Engineer: Which part of the target does this binder cover, and what are the two chains?

Analyst: It covers a mostly apolar patch of the HalOD1 output domain-containing protein from an unclassified Halobaculum, where a helix and its following loop lie beside an exposed strand. The binder is a nanobody that reaches the patch with its second and third CDR loops. Nothing here has been measured at the bench: the structures and the effects on binding are all computed predictions. Residues are numbered sequentially along each chain.

Engineer: Here are the starting sequences.

Target: MSQDATVVRTAGDDACRAVIDAVAAARGVRPIDLDTPLYEAVDPDALRALFPADGRPSATTVEFAWTDCLVTVADGGRVTVTRTGSR

Starting nanobody: QVQLQESGGGLVQAGGSLRLSCAASGRTSIIKVMGWFRQAPGKEREFVATVFLKPGLKVYADFVKGRFTLSRDNAKNMVYLQMNSLKPEDTAVYYCGAKRSRRNFLRAGGYDYWGQGTQVTVSS

Analyst: In the starting model, binder Pro55, Leu57 and Val59 in CDR2 lie against the target's Glu40 to Val42, Leu50 and the strand from Thr60 to Phe64. The backbones of binder Lys58, Tyr60 and Asp62 hydrogen-bond with the backbones of target Glu63, Thr61 and Ala59. From CDR3, Phe105 and Leu106 reach target Leu50. This is the first parent sequence.

Engineer: Start in CDR3. Is Phe105→Tyr a neutral change as far as binding goes?

Analyst: No, it's predicted to be detrimental, so the parent sequence stays. Phe105 rests on target Leu50, but the variant gives no dependable model of its new contacts. Tyrosine keeps the ring and adds a polar hydroxyl, which may suit an apolar neighbour less well.

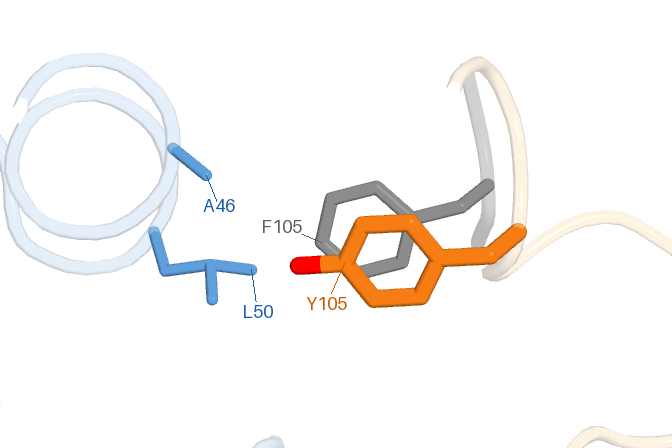
Close-up of Phe105→Tyr, with the old side chain in gray, the new one in orange, and target residues Ala46 and Leu50 in blue. The close-ups each come from a single predicted structure, whose polar contacts are dashed; the text counts only contacts that most of the models share.

Engineer: Next door, would Leu106→Gln leave the binder holding the target any differently from the parent sequence?

Analyst: Yes, more weakly, by prediction, and it is not carried forward. Leu106 packs against target Leu50 and Thr60. No trustworthy pose comes with Gln106, so its contacts can't be read. A likely reason is that a polar amide replaces an apolar side chain beside Leu50.

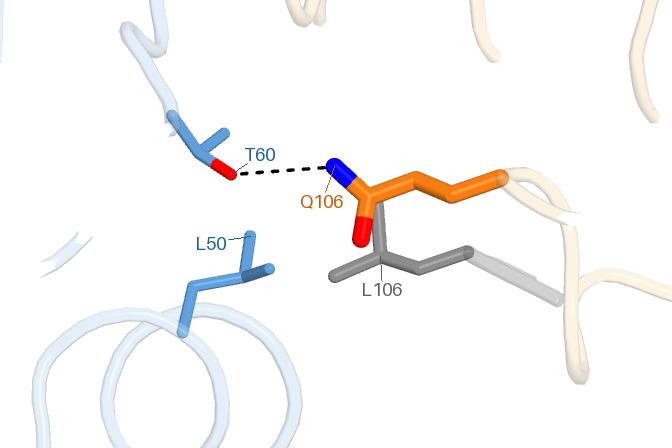
Close-up of Leu106→Gln, with target residues Leu50 and Thr60.

Engineer: Say whether Arg102→Tyr, also in CDR3, raises binding.

Analyst: It doesn't; the prediction is that it lowers it, and the parent sequence is unchanged. Arg102 only grazes target Asp43, and the variant's pose is too uncertain to show what Tyr102 does. Arginine's positive charge suits an acidic neighbour, and tyrosine lacks it, which may account for the loss.

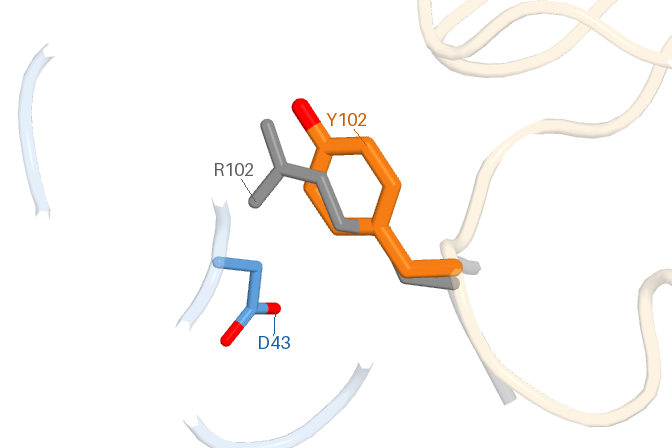
Close-up of Arg102→Tyr, with target residue Asp43.

Engineer: Now CDR2, with two replacements together: Leu57→Val and Val59→Ala. Do they improve or worsen binding to the target?

Analyst: They are predicted to worsen it, so neither is kept. Leu57 covers target Val42, Val62 and Phe64, while Val59 covers Leu50, Thr60 and Val62. The new contacts can't be modelled reliably. Both side chains become smaller, so lost apolar coverage is a plausible cause, though the pair doesn't show which one matters more.

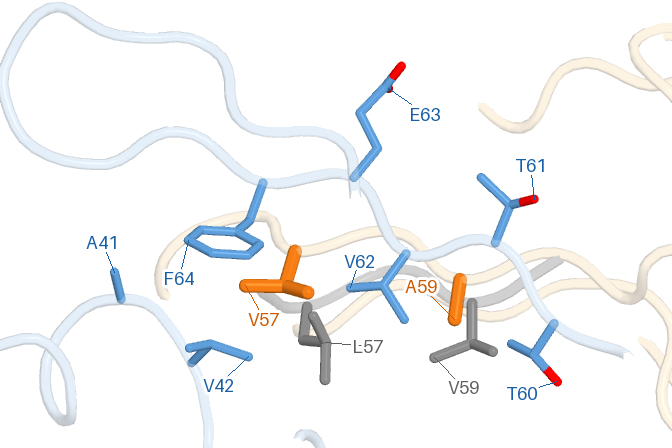
Close-up of Leu57→Val and Val59→Ala, with target residues Ala41, Val42, Thr60, Thr61, Val62, Glu63 and Phe64.

Engineer: Is Gly56→Glu, in the same loop, a neutral change as far as binding goes?

Analyst: No, it's beneficial, with a large predicted gain, and it becomes part of the parent sequence. Gly56 has no lasting contact with the target. Glu56 makes only glancing ones, with target Ala41, Glu63 and Phe64. Those are too slight to explain a gain of this size, and one of them is with another acidic residue, so the cause stays open.

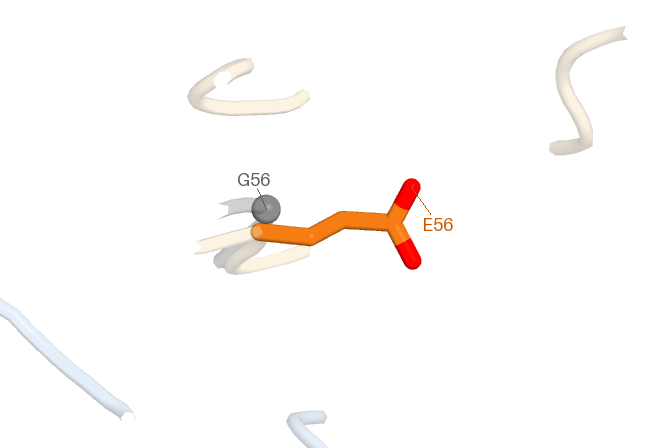
Close-up of Gly56→Glu, with no target residue near enough to be drawn.

Engineer: With Glu56 in place, would Leu57→Met plus Asn104→Pro leave the binder holding the target any differently?

Analyst: Yes, more strongly, by prediction, and both join the parent sequence. Met57 keeps Leu57's contacts with target Val42, Val62 and Phe64. In CDR3, Asn104 touches nothing firmly, whereas Pro104 settles against target Ala46, Ala49 and Leu50. That new apolar contact may contribute, but the two changes are not separated. The gain comes despite losses elsewhere: Phe52 leaves Ala46, Val59 leaves Leu50, and the salt bridge from Lys58 to target Glu63 disappears.

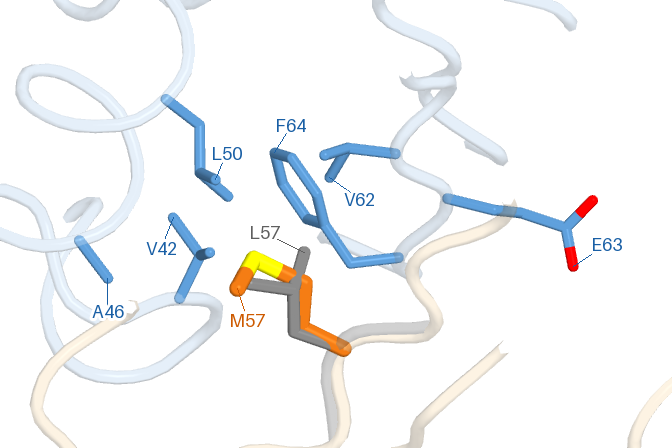
Close-up of Leu57→Met, with target residues Val42, Ala46, Leu50, Val62, Glu63 and Phe64.

Engineer: Say whether Pro55→Asp together with Pro104→Tyr raises binding.

Analyst: It doesn't; binding is predicted to fall a long way, and the parent sequence stays. Pro55 packs on target Glu40, Ala41 and Val42, while Asp55 only brushes Ala41, Val42 and Asp43. Tyr104 loses Pro104's hold on the helix. Binder Val59, Phe105 and Leu106 pick up contacts with Leu50 or Thr60, but evidently not enough to compensate. Losing two compact apolar contacts at once probably hurts, in unknown shares.

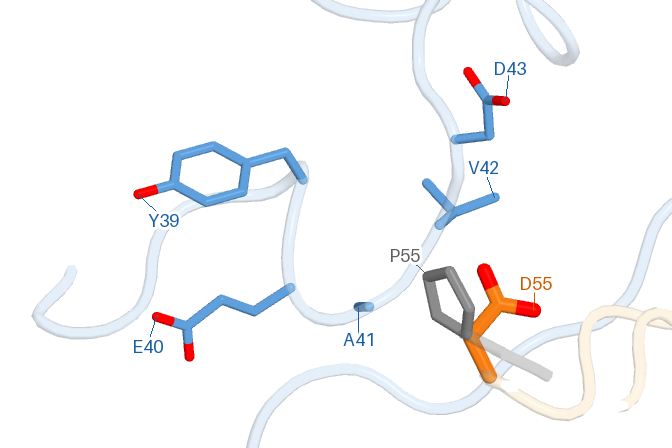
Close-up of Pro55→Asp, with target residues Tyr39, Glu40, Ala41, Val42 and Asp43.

Engineer: Can you tell me whether Val33→Ala in CDR1 with Phe105→Asp in CDR3 improves or worsens binding?

Analyst: The prediction is that it improves it, and both replacements enter the parent sequence. Neither position has a firm target contact before or after; in this parent, Phe105 no longer rests on Leu50. The one listed change is a loss, as Met57 gives up target Phe64. The contacts therefore don't explain the gain, and it can't be assigned to either replacement.

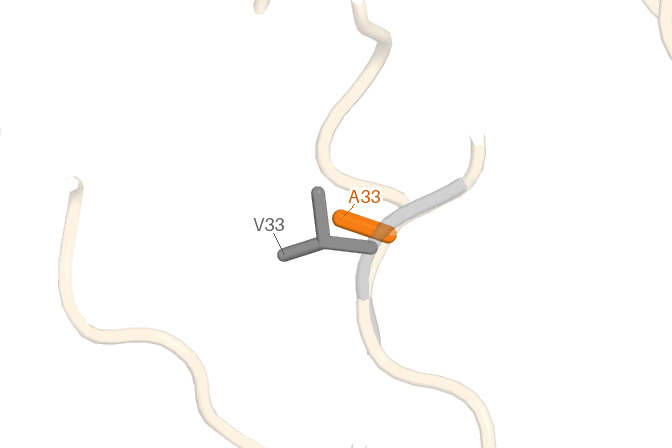
Close-up of Val33→Ala, with no target residue near enough to be drawn.

Engineer: Back to CDR2. Is the pair Pro55→Thr and Met57→Ile neutral as far as binding goes?

Analyst: No, it's detrimental, and the predicted drop is large, so the parent sequence holds. Thr55 keeps no firm contact where Pro55 covers target Glu40, Ala41 and Val42. Ile57 stays on Val42 but leaves Val62. The reduced apolar coverage fits the result, without showing which replacement costs more.

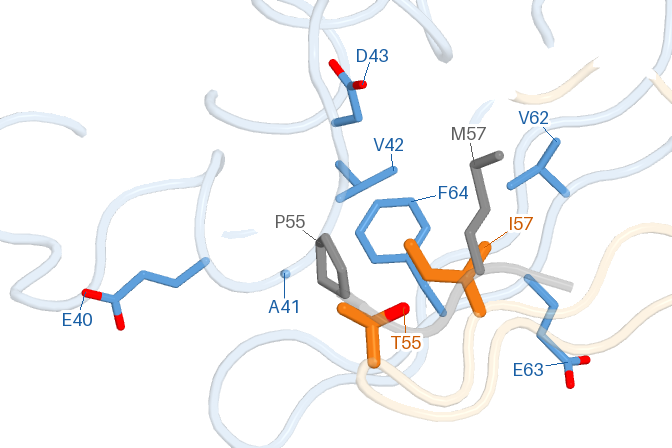
Close-up of Pro55→Thr and Met57→Ile, with target residues Glu40, Ala41, Val42, Asp43, Val62, Glu63 and Phe64.

Engineer: Would Val59→Ile and Leu106→Phe leave the binder holding the target any differently?

Analyst: Yes, far more weakly, by prediction, and neither is adopted. Ile59 still meets target Thr60 but loses Val62, and Phe106 stays on Leu50 just as Leu106 does. Both new side chains are larger, so a poorer fit is possible. The visible loss is at position 59, but that alone doesn't assign the blame.

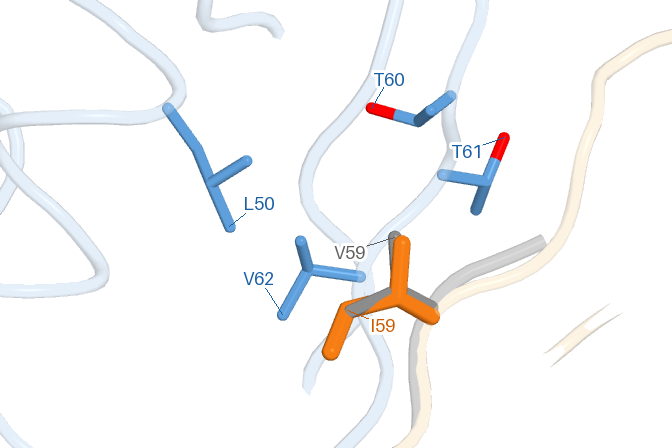
Close-up of Val59→Ile, with target residues Leu50, Thr60, Thr61 and Val62.

Engineer: Say whether Glu56→Asn, with Leu106→Phe again, raises binding.

Analyst: It doesn't; it is predicted to lower it, and the parent sequence remains. Asn56 brushes target Ala41 and Phe64 as Glu56 does, and Phe106 again keeps Leu50. The only listed loss is Pro55's contact with target Glu40. Asparagine removes Glu56's negative charge, which may matter, but the contacts explain little and the two replacements can't be told apart.

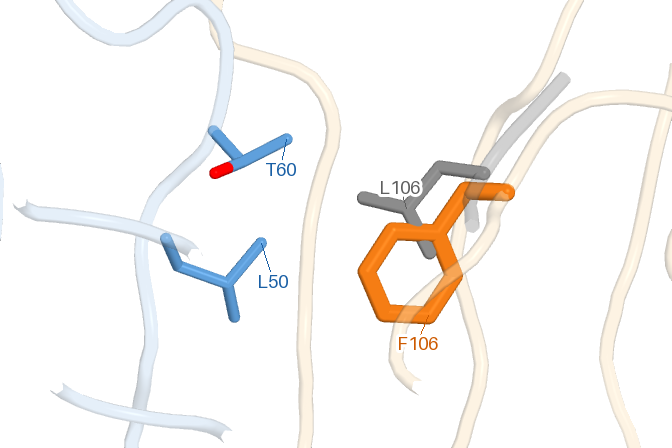
Close-up of Leu106→Phe, with target residues Leu50 and Thr60.

Engineer: Can you tell me whether Met57→Trp, on its own, improves or worsens binding to the target?

Analyst: Neither; it looks neutral in the predictions, and the parent sequence keeps Met57. Met57 packs on target Val42 and Val62. Trp57 keeps both and adds Asp43, Ala46, Leu50 and Phe64. The large aromatic side chain evidently fits here, yet its wider contact brings no predicted gain. Something may offset it, but the contacts don't show what.

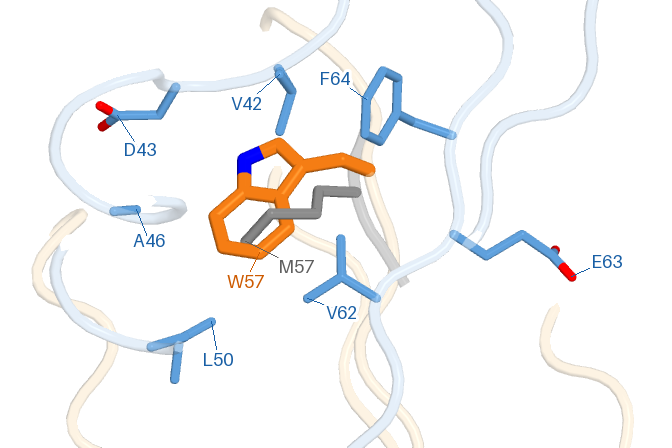
Close-up of Met57→Trp, with target residues Val42, Asp43, Ala46, Leu50, Val62, Glu63 and Phe64.

Engineer: Is Pro55→Arg with Val59→Tyr a neutral change as far as binding goes?

Analyst: No, it's detrimental, with a large predicted loss, and the parent sequence stands. Pro55 covers target Glu40, Ala41 and Val42, and Val59 covers Thr60 and Val62. No reliable pose emerges for the variant, so the fate of those contacts is unknown. Two compact apolar side chains give way to much bulkier ones with polar groups, a likely mismatch, though the shares are unknown.

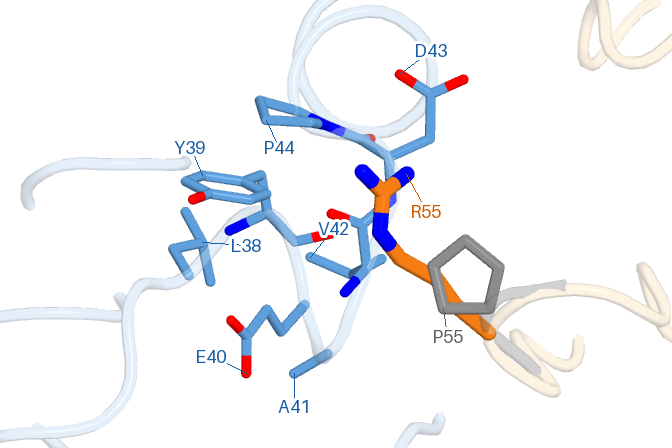
Close-up of Pro55→Arg laid onto the earlier design's pose, with target residues Leu38, Tyr39, Glu40, Ala41, Val42, Asp43 and Pro44.

Engineer: Would Glu56→Met and Pro104→Leu leave the binder holding the target any differently from the parent sequence?

Analyst: Yes, far more weakly, by prediction, so both are left out. Met56 has the same faint contacts as Glu56, with target Ala41 and Phe64. Leu104 keeps Ala46 and Leu50 but loses Ala49. Asp62's side chain gains a hydrogen bond to the backbone of target Thr60, without rescuing the result. Loss of Glu56's charge may contribute, but these modest contact changes don't account for so large a drop.

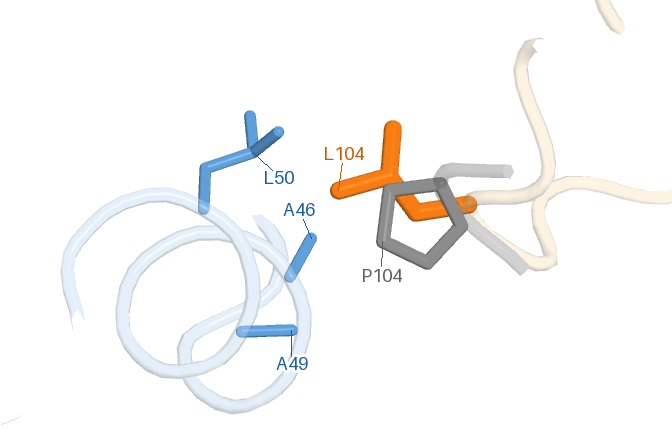
Close-up of Pro104→Leu, with target residues Ala46, Ala49 and Leu50.

Engineer: Say whether Lys58→Leu with Val59→His raises binding.

Analyst: It doesn't; the prediction is a large drop, and the parent sequence is kept. Lys58 pairs backbone to backbone with target Glu63, while Val59 packs on Thr60 and Val62. The variant's pose is too unsure to say whether either contact survives. Histidine is more polar than valine, so it is probably a poorer match for Val62, but the effect of Leu58 isn't isolated.

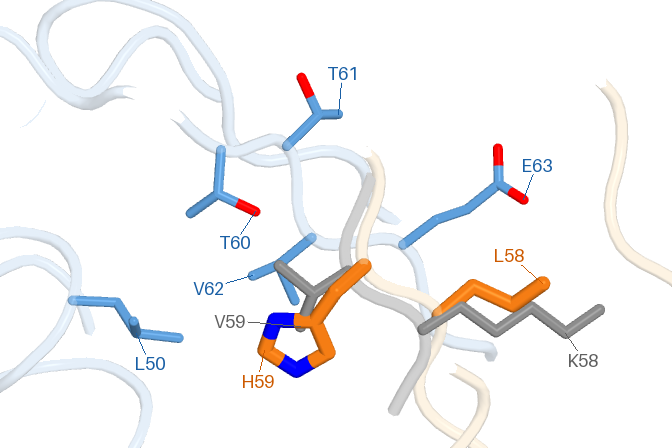
Close-up of Lys58→Leu and Val59→His, with target residues Leu50, Thr60, Thr61, Val62 and Glu63.

Engineer: Can you tell me whether Pro55→Val and Leu106→Ile improve or worsen binding?

Analyst: They are predicted to worsen it, and the parent sequence is unchanged. Val55 stays on target Ala41 and Val42 but loses Glu40. Ile106 gives up Leu50 and merely skims Thr60. Both replacements are apolar, so polarity isn't the issue; the reduced contact is the likelier reason, shared between them in unknown proportion.

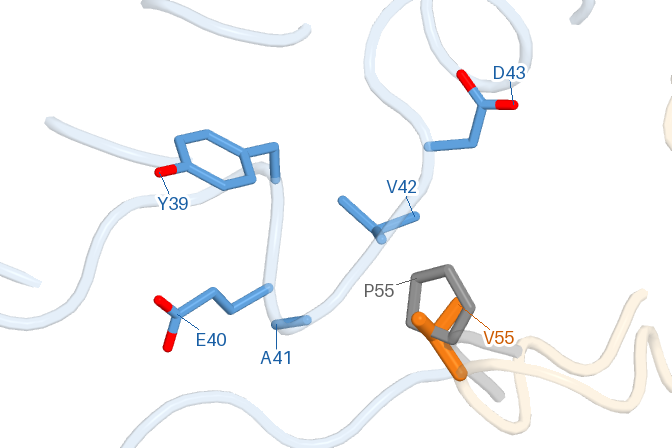
Close-up of Pro55→Val, with target residues Tyr39, Glu40, Ala41, Val42 and Asp43.

Engineer: Is Lys54→Tyr in CDR2 with Arg102→Lys in CDR3 neutral as far as binding goes?

Analyst: Yes, the pair is predicted to be neutral, and the parent sequence stays as it is. Position 54 has no firm target contact with either side chain. Lys102 lightly touches target Asp43, where Arg102 in this parent has no steady contact. Keeping a positive charge at 102 may be why little changes.

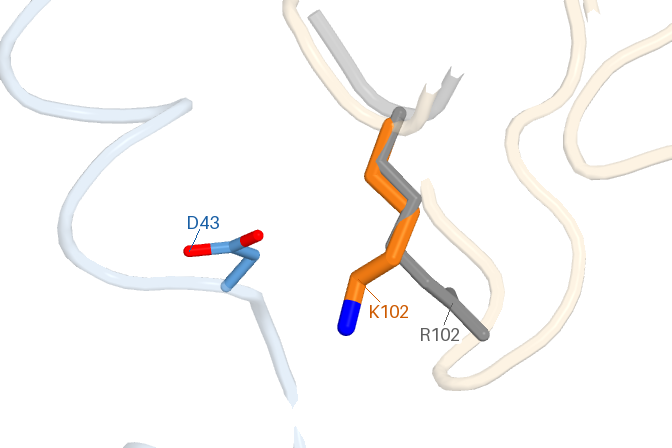
Close-up of Arg102→Lys, with target residue Asp43.

Engineer: Which design is best overall, then?

Analyst: The parent sequence that has stood since Val33→Ala and Phe105→Asp joined it. It also carries Gly56→Glu, Leu57→Met and Asn104→Pro, and it is predicted to bind far more strongly than the starting nanobody.

Final nanobody: QVQLQESGGGLVQAGGSLRLSCAASGRTSIIKAMGWFRQAPGKEREFVATVFLKPEMKVYADFVKGRFTLSRDNAKNMVYLQMNSLKPEDTAVYYCGAKRSRRPDLRAGGYDYWGQGTQVTVSS

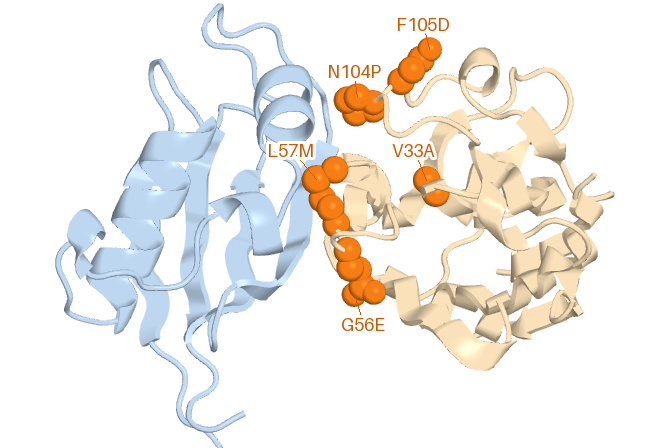
The whole final complex, with the target in pale blue, the binder in pale orange, and the side chains that differ from the start as orange spheres.

Engineer: What does this target want from a binder?

Analyst: The predictions favor a compact, apolar CDR2 laid along the strand, with apolar support from CDR3. At 55, keep proline against target Glu40, Ala41 and Val42: aspartate, threonine, arginine and valine all sit in losing pairs. At 57, use a long or large apolar side chain over Val42 and Val62. Methionine came in with a favored pair and tryptophan alone is tolerated, while the branched valine and isoleucine appear only in losing pairs.

At 59, valine suits Thr60 and Val62; alanine, isoleucine, tyrosine and histidine all appear in losing pairs. Around it, preserve the backbone pairing of binder 58, 60 and 62 with target Glu63, Thr61 and Ala59.

In CDR3, keep leucine at 106 against Leu50. Glutamine alone is predicted to be worse, and phenylalanine and isoleucine fare badly in company. Proline at 104 fits Ala46, Ala49 and Leu50, and tyrosine or leucine there occurs only in losing pairs. A positive charge at 102, near Asp43, looks safer than tyrosine.

Glutamate at 56 has the clearest single benefit, though its contacts don't explain it; asparagine and methionine there come only in losing pairs. Aspartate at 105 is favored only alongside alanine at 33, so its own value is unsettled. Above all, avoid trading the snug apolar contacts at 55, 59 and 106 for polar or poorly fitting side chains, and don't assume that more contact means stronger predicted binding.